The target is a DUF2508 family protein from Lachnospiraceae, and the sequence used here may be just one domain of it. The binding site is almost entirely helical, a surface where acidic side chains sit among hydrophobic ones.

Target sequence: MLTADDFLEETMAARVSQILEGDDRQAQELYGKQEAFIQGMEPDRKVQFEELIEDMIMWGARQCHLVYKAAFLDGLRLGHKAF

The binder is an antibody Fv, starting from: VH: QVQLVQSGAEVRKPGASVTVSCKTSGYTFLRFNIVWVRQAPGQGLEWMGVIKPYKGKKYFAQKFKGRVTLTRDTSTSTVFMELSSLRSDDTAIYYCARFSRFLRQLFNPENYIFWGQGTLVTVSS VL: DIVMTQSPLSLPVTPGEAASISCRSSQSLLHYYGFTFLDWYLQKPGQSPQLLIYLVSKRYTGVPHRFSGSGSGTEFTLKISRVEAEDVGVYYCMQSNKLYTFGQGTKVEIK

The two are predicted to dock like this:
């Protein structure tokens, strides 16, 4: 059985995923710039670049979840105190 | 242009081994995973294993552990799948497929997957 | 291992009808970083599988808009709004969140 905290975390993760699922155009443009930047690099260096960006993506996703949770809880406090 | 060209059809007797090659071109070999999938006649797709060419890490489906060996040759951008102790129910088409490895690659959908043409392996007595 | 269960396994359709195929995973595919690696493939007779949908709902290059994917967690659906004769074949869902697992396949055919 999931705890209330587990349910909340899973619900917010799903919601953050929906919010971040957005316009692919900017992501594709960034991808193109990155490909141009690494063009000509040795294959090992291209892999190291992929790993660096992977770490950055993972860190950014974690930060998005932390910010969403904080904003969600702030919203609950404000709504609770609407009076 | 991305290509995965597999070696030709094989016929083997039960108990033998077979090796299928998958030569890749048109992309940076080390940046993607190579996945092996098979399909017996009239059956569904079945994942066998994956090799990550950069450091040669390999993972296998439980059904195939101990019978499947995956290797790669980075100088020729080629992956090899060996299946040993063959049985008649190993008769199938064997596919290699290039799969994305890194999250960044998902922002260009053409990075996601490319299939080889398939290799028929027939095991009969 | 994550088990992927498709239904129905056989789906006869009349051209122009909508079709719906479901796929259930034995574990949640919701990833900590907001990515769910759930794909849909079509295998036409005598061909290699072709990618239709990746990341639950994204159409691969050249895939007609009549194909759509949805779902989250453990429940996923592929819909074909108006089935055409060229859509016949076997449809597979596949997860790549934790290694790789295919569903059993759903054979779509014209009745």
């Amino acid at each position: 059985m999931l705890t209330a905290d587990d349910f909340l975390e899973e619900t917010m993760a799903a919601r953050v995923s929906q919010i971040l699922e957005g316009d692919d155009r900017q992501a594709q443009e960034l991808y193109g710039k990155q490909e141009a930047f690494i063009q000509g690099m040795e294959p090992d260096r291209k892999v190291q670049f992929e790993e660096l960006i992977e770490d950055m993506i993972m860190w950014g996703a974690r930060q998005c979840h932390l910010v969403y949770k904080a904003a969600f809880l702030d919203g609950l406090r404000l709504g609770h105190k609407a009076f | 242009q991305v290509q995965l060209v597999q070696s030709g059809a094989e016929v083997r007797k039960p108990g033998a081994s077979v090796t299928v090659s998958c030569k890749t071109s048109g992309y940076t070999f080390l940046r993607f995973n190579i996945v092996w999938v098979r399909q017996a006649p009239g059956q569904g797709l079945e994942w066998m294993g994956v090799i990550k060419p950069y450091k040669g890490k390999k993972y296998f489906a439980q059904k195939f552990k101990g019978r499947v060996t995956l290797t790669r040759d980075t100088s020729t951008s080629t992956v090899f799948m060996e299946l040993s102790s063959l049985r008649s129910d190993d008769t199938a088409i064997y596919y290699c497929a290039r799969f994305s490895r890194f999250l960044r690659q998902l922002f260009n959908p053409e990075n996601y997957i490319f299939w080889g043409q398939g290799t028929l392996v027939t095991v009969s007595s | 291992d994550i088990v992927m269960t498709q239904s129905p396994l056989s789906l006869p359709v009349t051209p122009g009808e909508a079709a719906s195929i479901s796929c259930r995973s034995s574990q949640s595919l919701l990833h900590y970083y907001g990515f769910t690696f759930l794909d849909w493939y079509l295998q036409k007779p005598g061909q290699s599988p072709q990618l239709l949908i990746y990341l639950v709902s994204k159409r691969y290059t050249g895939v007609p808009h009549r194909f759509s994917g949805s779902g989250s967690g453990t429940e996923f659906t592929l819909k074909i709004s108006r089935v055409e004769a060229e859509d016949v074949g076997v449809y597979y869902c596949m997860q790549s969140n934790k290694l790789y697992t295919f569903g059993q396949g759903t054979k779509v055919e014209i009745k």

Residues are numbered sequentially along each chain, without an antibody numbering scheme. All structures and binding effects described here are predicted by computer, with no input from laboratory measurement.

In the starting model, heavy-chain CDR-H3 lies across target Y31 and the stretch from E50 to I57. Heavy-chain R31 and R104 both form salt bridges with target E35 and E50. Light-chain CDR-L1 reaches target A13, S17 and the region from I57 to R62, while CDR-L2 meets target E21 and D24. Each mutant is built on the working design, the best so far, and compared with it.

We begin with heavy-chain L30K and F102Y together. L30, in CDR-H1, rests against target P43, and F102, in CDR-H3, lies along target E50 and E51. The predicted effect is neutral, so neither swap is kept. The lysine trades the proline contact for a salt bridge with target D44, and the tyrosine keeps the same neighbors as the phenylalanine. An exposed salt bridge often gains little, because both charges are already well solvated by water.

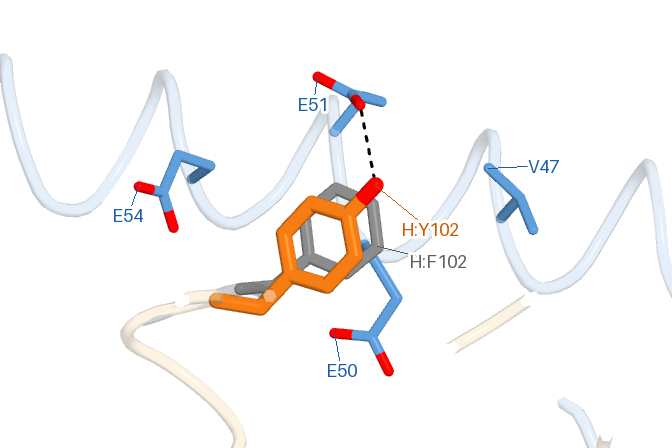
Heavy-chain F102Y near target V47, E50, E51 and E54, with the old side chain in gray, the new one in orange and target residues in blue. In every panel, a dashed line is a polar contact in that particular model; the description keeps to bonds found in a majority of the models.

The next mutant combines light-chain Y32E and L55F. Y32, in CDR-L1, leans on target R62, while L55, in CDR-L2, has no stable partner. Here the predicted effect is negative, and both swaps are dropped. One might expect glutamate to pair with the arginine, but it makes no lasting contact, and F55 only grazes target E21. Losing the aromatic ring is a plausible cause, though the paired swaps cannot be judged separately.

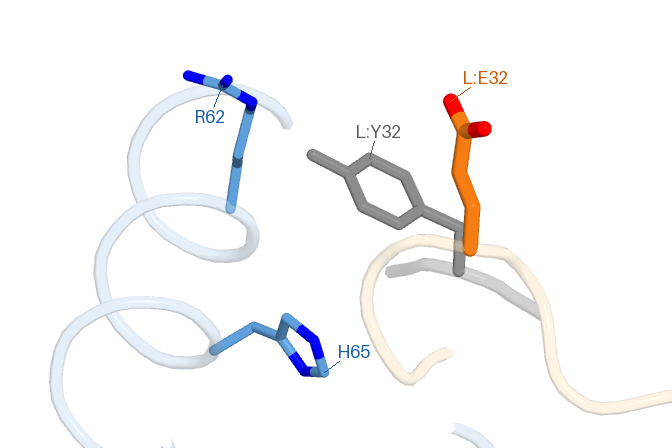
Light-chain Y32E with target R62 and H65.

Heavy-chain N108R changes a CDR-H3 asparagine that sits against target Y31. Its predicted effect is neutral, and the asparagine stays. Arginine touches the same tyrosine and finds no acidic partner, so its charge appears to go unused.

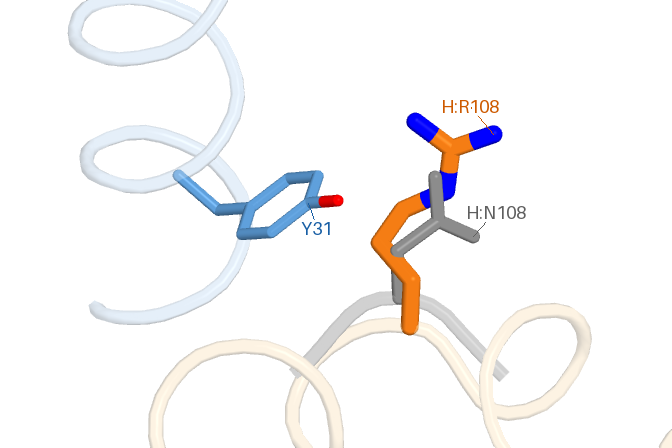
Heavy-chain N108R beside target Y31.

Now take heavy-chain L30I with N108S, replacing the leucine at target P43 and the asparagine at target Y31. This pair also has a neutral predicted effect and is set aside. Isoleucine retains target P43 and adds V47, while serine still meets target Y31. The extra hydrophobic contact brings no net benefit in this combination.

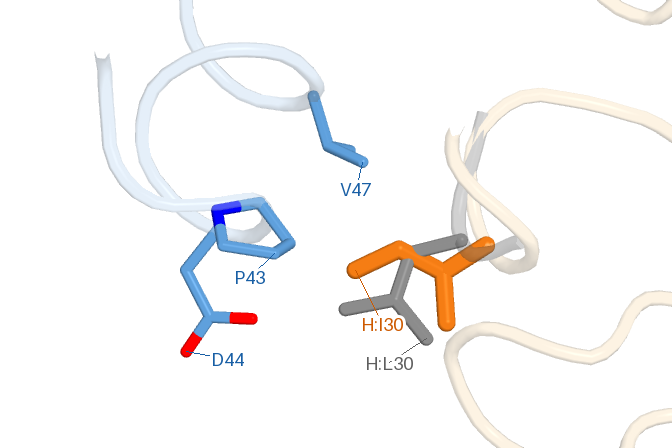
Heavy-chain L30I near target P43, D44 and V47.

Another mutant joins heavy-chain R31Y to light-chain Y32F. The CDR-H1 arginine bridges to target E35 and E50, though it also lies close to the like charge of target K46. The light-chain tyrosine contacts target R62. The predicted effect is negative, leaving the working design as it was.

The new heavy-chain tyrosine lies against target K46 and hydrogen-bonds to E50, but cannot form salt bridges. Light-chain F32 contacts target M58 instead of R62, and heavy-chain L103 loses its backbone hydrogen bond to target E54. Removing a positive charge from an acidic patch probably costs more than relieving the repulsion gains, although the light-chain swap may contribute.

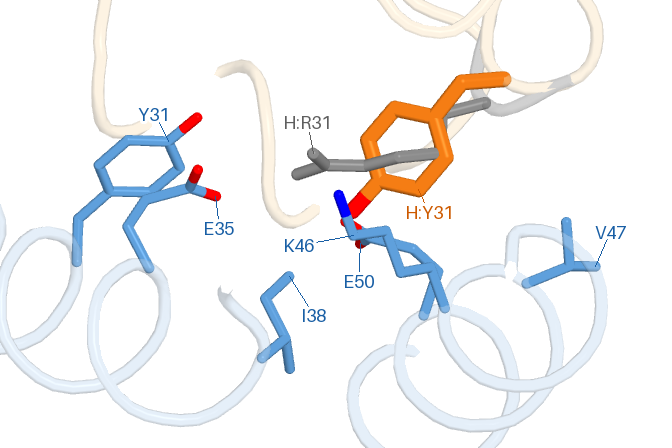
Heavy-chain R31Y among target Y31, E35, I38, K46, V47 and E50.

In CDR-L2, light-chain S57T adds a methyl group to a serine that hydrogen-bonds to target E21. The predicted effect comes out neutral, and serine is retained. Threonine merely brushes the glutamate, which suggests that the original hydrogen bond contributes little.

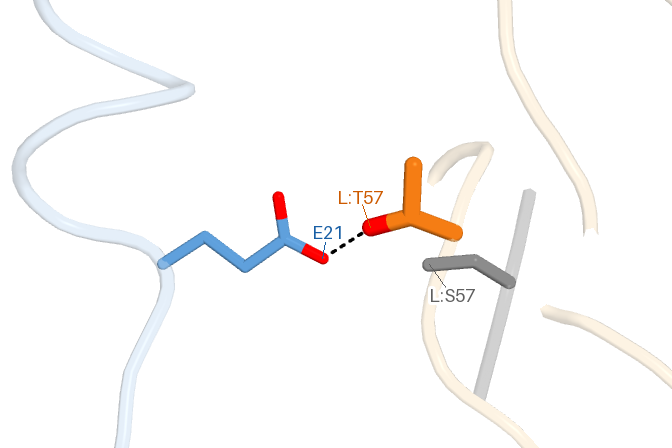
Light-chain S57T next to target E21.

Heavy-chain N111D replaces a CDR-H3 amide that hydrogen-bonds to target Y31. For this mutant the predicted effect is negative, so N111 remains. The aspartate has no steady contact, and the antibody shifts on the target. Heavy-chain R101 gains a salt bridge with target E54, but heavy-chain F102 leaves target E50 and E51, and heavy-chain L103 loses its backbone hydrogen bond. Aspartate is nearly the same shape as asparagine, so the likely problem is losing a hydrogen-bond donor, or adding negative charge near an acidic surface.

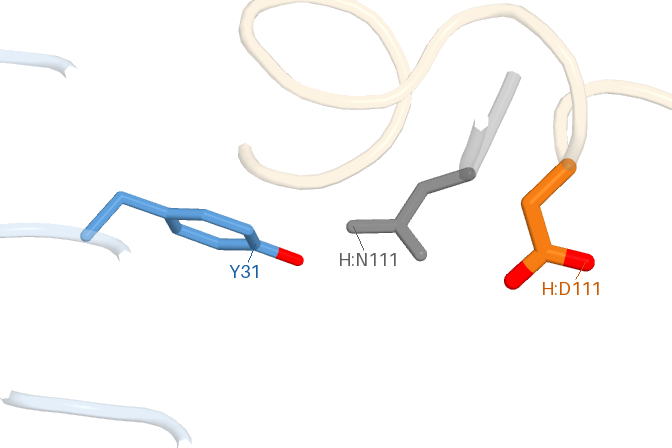
Heavy-chain N111D with target Y31.

Heavy-chain N108M revisits the asparagine that rests against target Y31. The predicted effect is positive, and this mutant becomes the working design. Methionine contacts the same ring, and nearby heavy-chain F102 picks up target V47. A flexible, sulfur-containing side chain can fit closely against an aromatic ring. Since neither arginine nor the serine-containing mutant brought a gain, nonpolar character seems to matter more here than length alone.

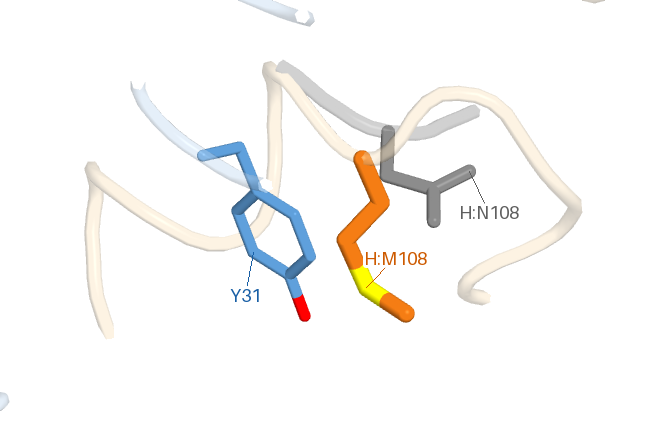
Heavy-chain N108M beside target Y31.

Consider light-chain Y33Q together with Y54M. In the working design, Y33 of CDR-L1 lies against target M58, A61 and R62 and hydrogen-bonds to R62. Light-chain Y54 is a framework residue with no persistent target contact. The pair has a negative predicted effect and is discarded. Glutamine only skims target M58 and A61, and the methionine finds no partner. The lost tyrosine contacts are the visible suspect, but a framework swap can also act indirectly by repositioning loops.

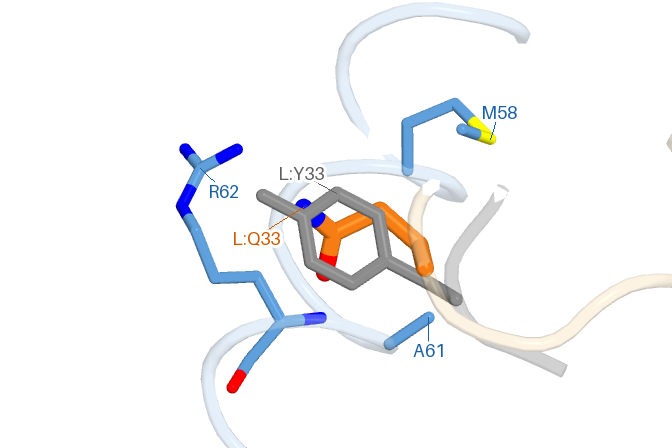
Light-chain Y33Q near target M58, A61 and R62.

Light-chain S57N puts an amide in place of the hydroxyl that bonds to target E21. A neutral predicted effect leaves the working design unchanged. Like threonine, asparagine makes only glancing contact with the glutamate. Both swaps give up the hydrogen bond without evident cost, so this position appears tolerant of small polar residues.

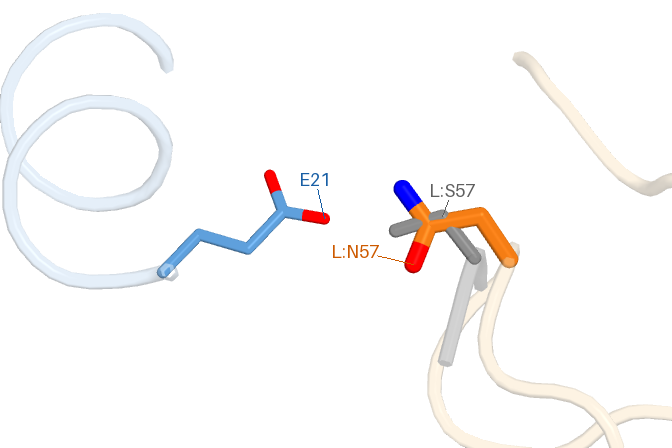
Light-chain S57N next to target E21.

Light-chain Y33Q is then made alone, again removing the ring that contacts target M58, A61 and R62. The predicted effect is negative, and the tyrosine stays. Glutamine reaches target M58 and A61 but loses R62, hydrogen bond included. This swap is therefore unfavorable even without the framework change, probably because glutamine lacks the broad surface and reach of tyrosine.

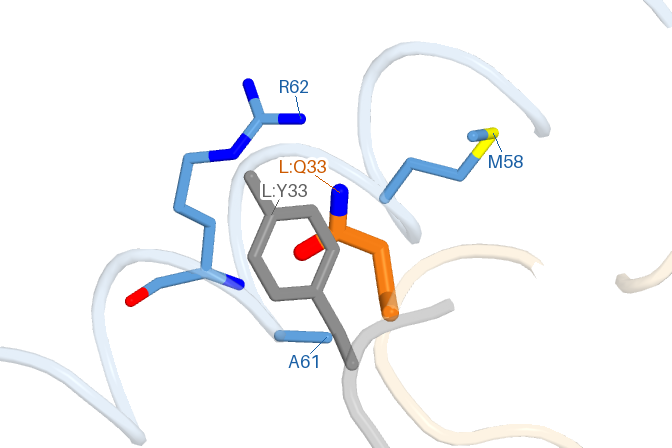
Light-chain Y33Q with target M58, A61 and R62.

The following mutant pairs heavy-chain F107I with light-chain G34L. F107, in CDR-H3, contacts target A27, while G34, in CDR-L1, only lightly touches target S17 in the working design. Their joint predicted effect is positive, and both swaps join heavy-chain N108M in the working design.

Isoleucine nestles among target D24, A27, Q28 and Y31, and its backbone hydrogen-bonds to Q28. Leucine reaches target A61 and makes a backbone hydrogen bond to target S17. Its neighbor, light-chain Y33, leaves target M58 and gains A13 and H65. The compact isoleucine may let CDR-H3 settle closer to the helix, while leucine may fill space that glycine left empty. Neither swap is tested alone, so the credit belongs to the pair.

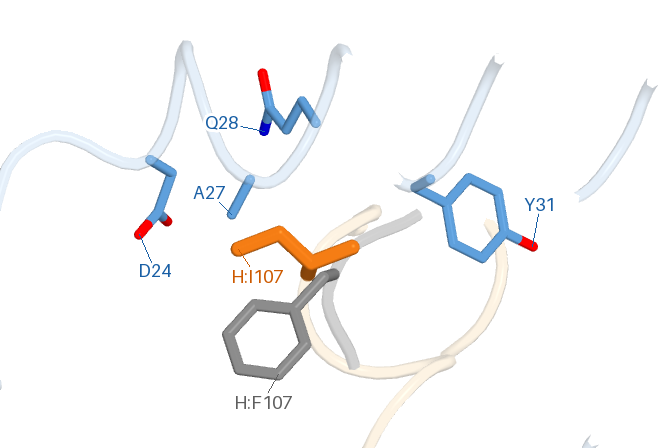
Heavy-chain F107I among target D24, A27, Q28 and Y31.

Heavy-chain F102Y returns as a single swap, adding a hydroxyl to the ring that lies along target E50 and E51. The predicted effect is neutral, and phenylalanine is kept. Tyrosine preserves those contacts and extends to target E54, but forms no hydrogen bond. Either aromatic ring seems to serve.

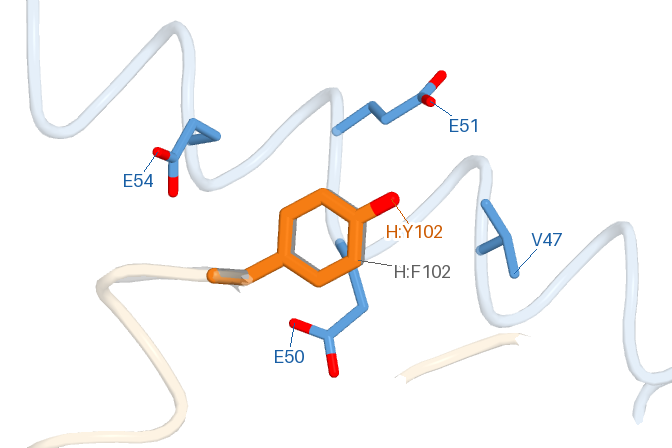
Heavy-chain F102Y near target V47, E50, E51 and E54.

Heavy-chain P109A alters a CDR-H3 proline that just brushes target Q28. This swap has a negative predicted effect and is not adopted. Alanine has no stable contact, and the changes spread along the loop: heavy-chain I107 loses target D24 and A27, and heavy-chain R104 no longer packs against target Q34. Proline restricts the backbone, so it probably helps by holding its neighbors in place. A residue can matter while making almost no direct contact.

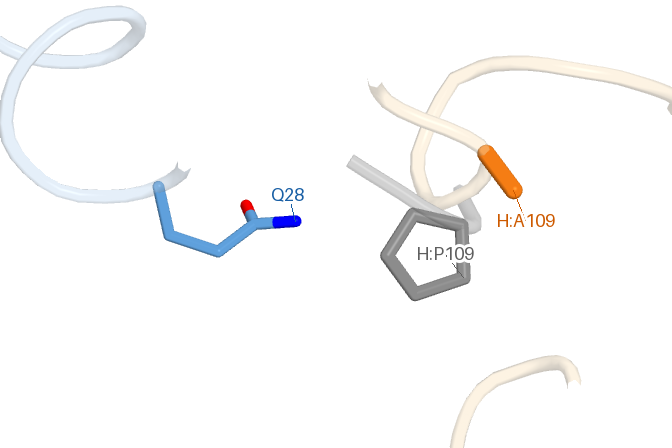
Heavy-chain P109A with target Q28.

Heavy-chain R31K and L103H are made together. R31 forms salt bridges with target E35 and E50. L103, in CDR-H3, lies against target E54 and I57 and bonds to E54 through its backbone. The predicted effect is negative, so both original residues remain.

Lysine keeps the salt bridges, and histidine keeps the leucine's contacts while adding a hydrogen bond to target E54. These local contacts do not explain the result. Elsewhere, heavy-chain I107 loses target D24, and light-chain Y32 and Y33 lose target M58 and A13 respectively. A subtle change in fit is possible, but neither swap can be singled out.

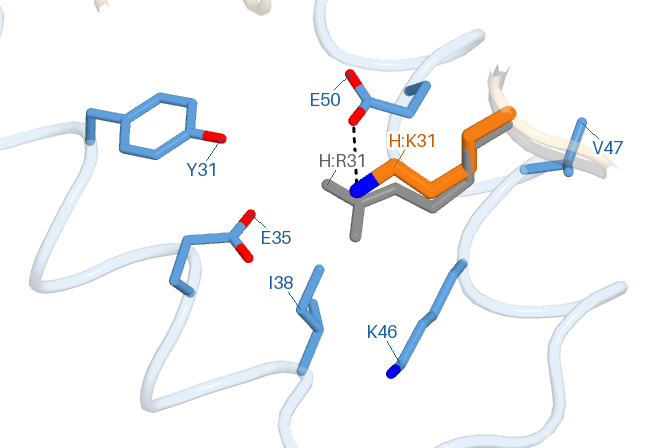
Heavy-chain R31K among target Y31, E35, I38, K46, V47 and E50.

The best design overall carries heavy-chain F107I and N108M with light-chain G34L. It is predicted to bind better than the starting antibody, and its modelled interface is of moderate confidence.

Final sequence: VH: QVQLVQSGAEVRKPGASVTVSCKTSGYTFLRFNIVWVRQAPGQGLEWMGVIKPYKGKKYFAQKFKGRVTLTRDTSTSTVFMELSSLRSDDTAIYYCARFSRFLRQLIMPENYIFWGQGTLVTVSS VL: DIVMTQSPLSLPVTPGEAASISCRSSQSLLHYYLFTFLDWYLQKPGQSPQLLIYLVSKRYTGVPHRFSGSGSGTEFTLKISRVEAEDVGVYYCMQSNKLYTFGQGTKVEIK

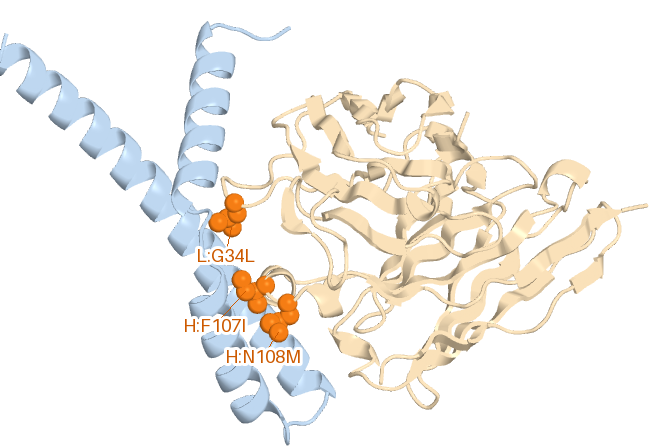
The whole final complex, with the target in pale blue, the binder in pale orange and the side chains that differ from the start as orange spheres.

What does this target want from a binder? The predictions favor positive charge facing target E35 and E50, supplied by heavy-chain R31 and R104, although R104 is never varied and R31 changes only in pairs. Around target A27, Q28 and Y31, they favor nonpolar side chains: methionine at heavy-chain 108 and isoleucine at 107, the latter supported only together with light-chain L34 near target S17 and A61. They also favor keeping heavy-chain P109, apparently for loop shape, a neutral amide at heavy-chain 111 for target Y31, and tyrosine at light-chain 33.

Heavy-chain 102 accepts either phenylalanine or tyrosine, and light-chain 57 tolerates small polar residues. The predictions argue against an acid at heavy-chain 111, alanine in place of the loop proline, and glutamine at light-chain 33. Paired swaps also suggest caution in replacing heavy-chain L103 or light-chain Y32. Added salt bridges and hydrogen bonds do not reliably improve predicted binding here, and the gains come with better nonpolar fit around an intact charged center.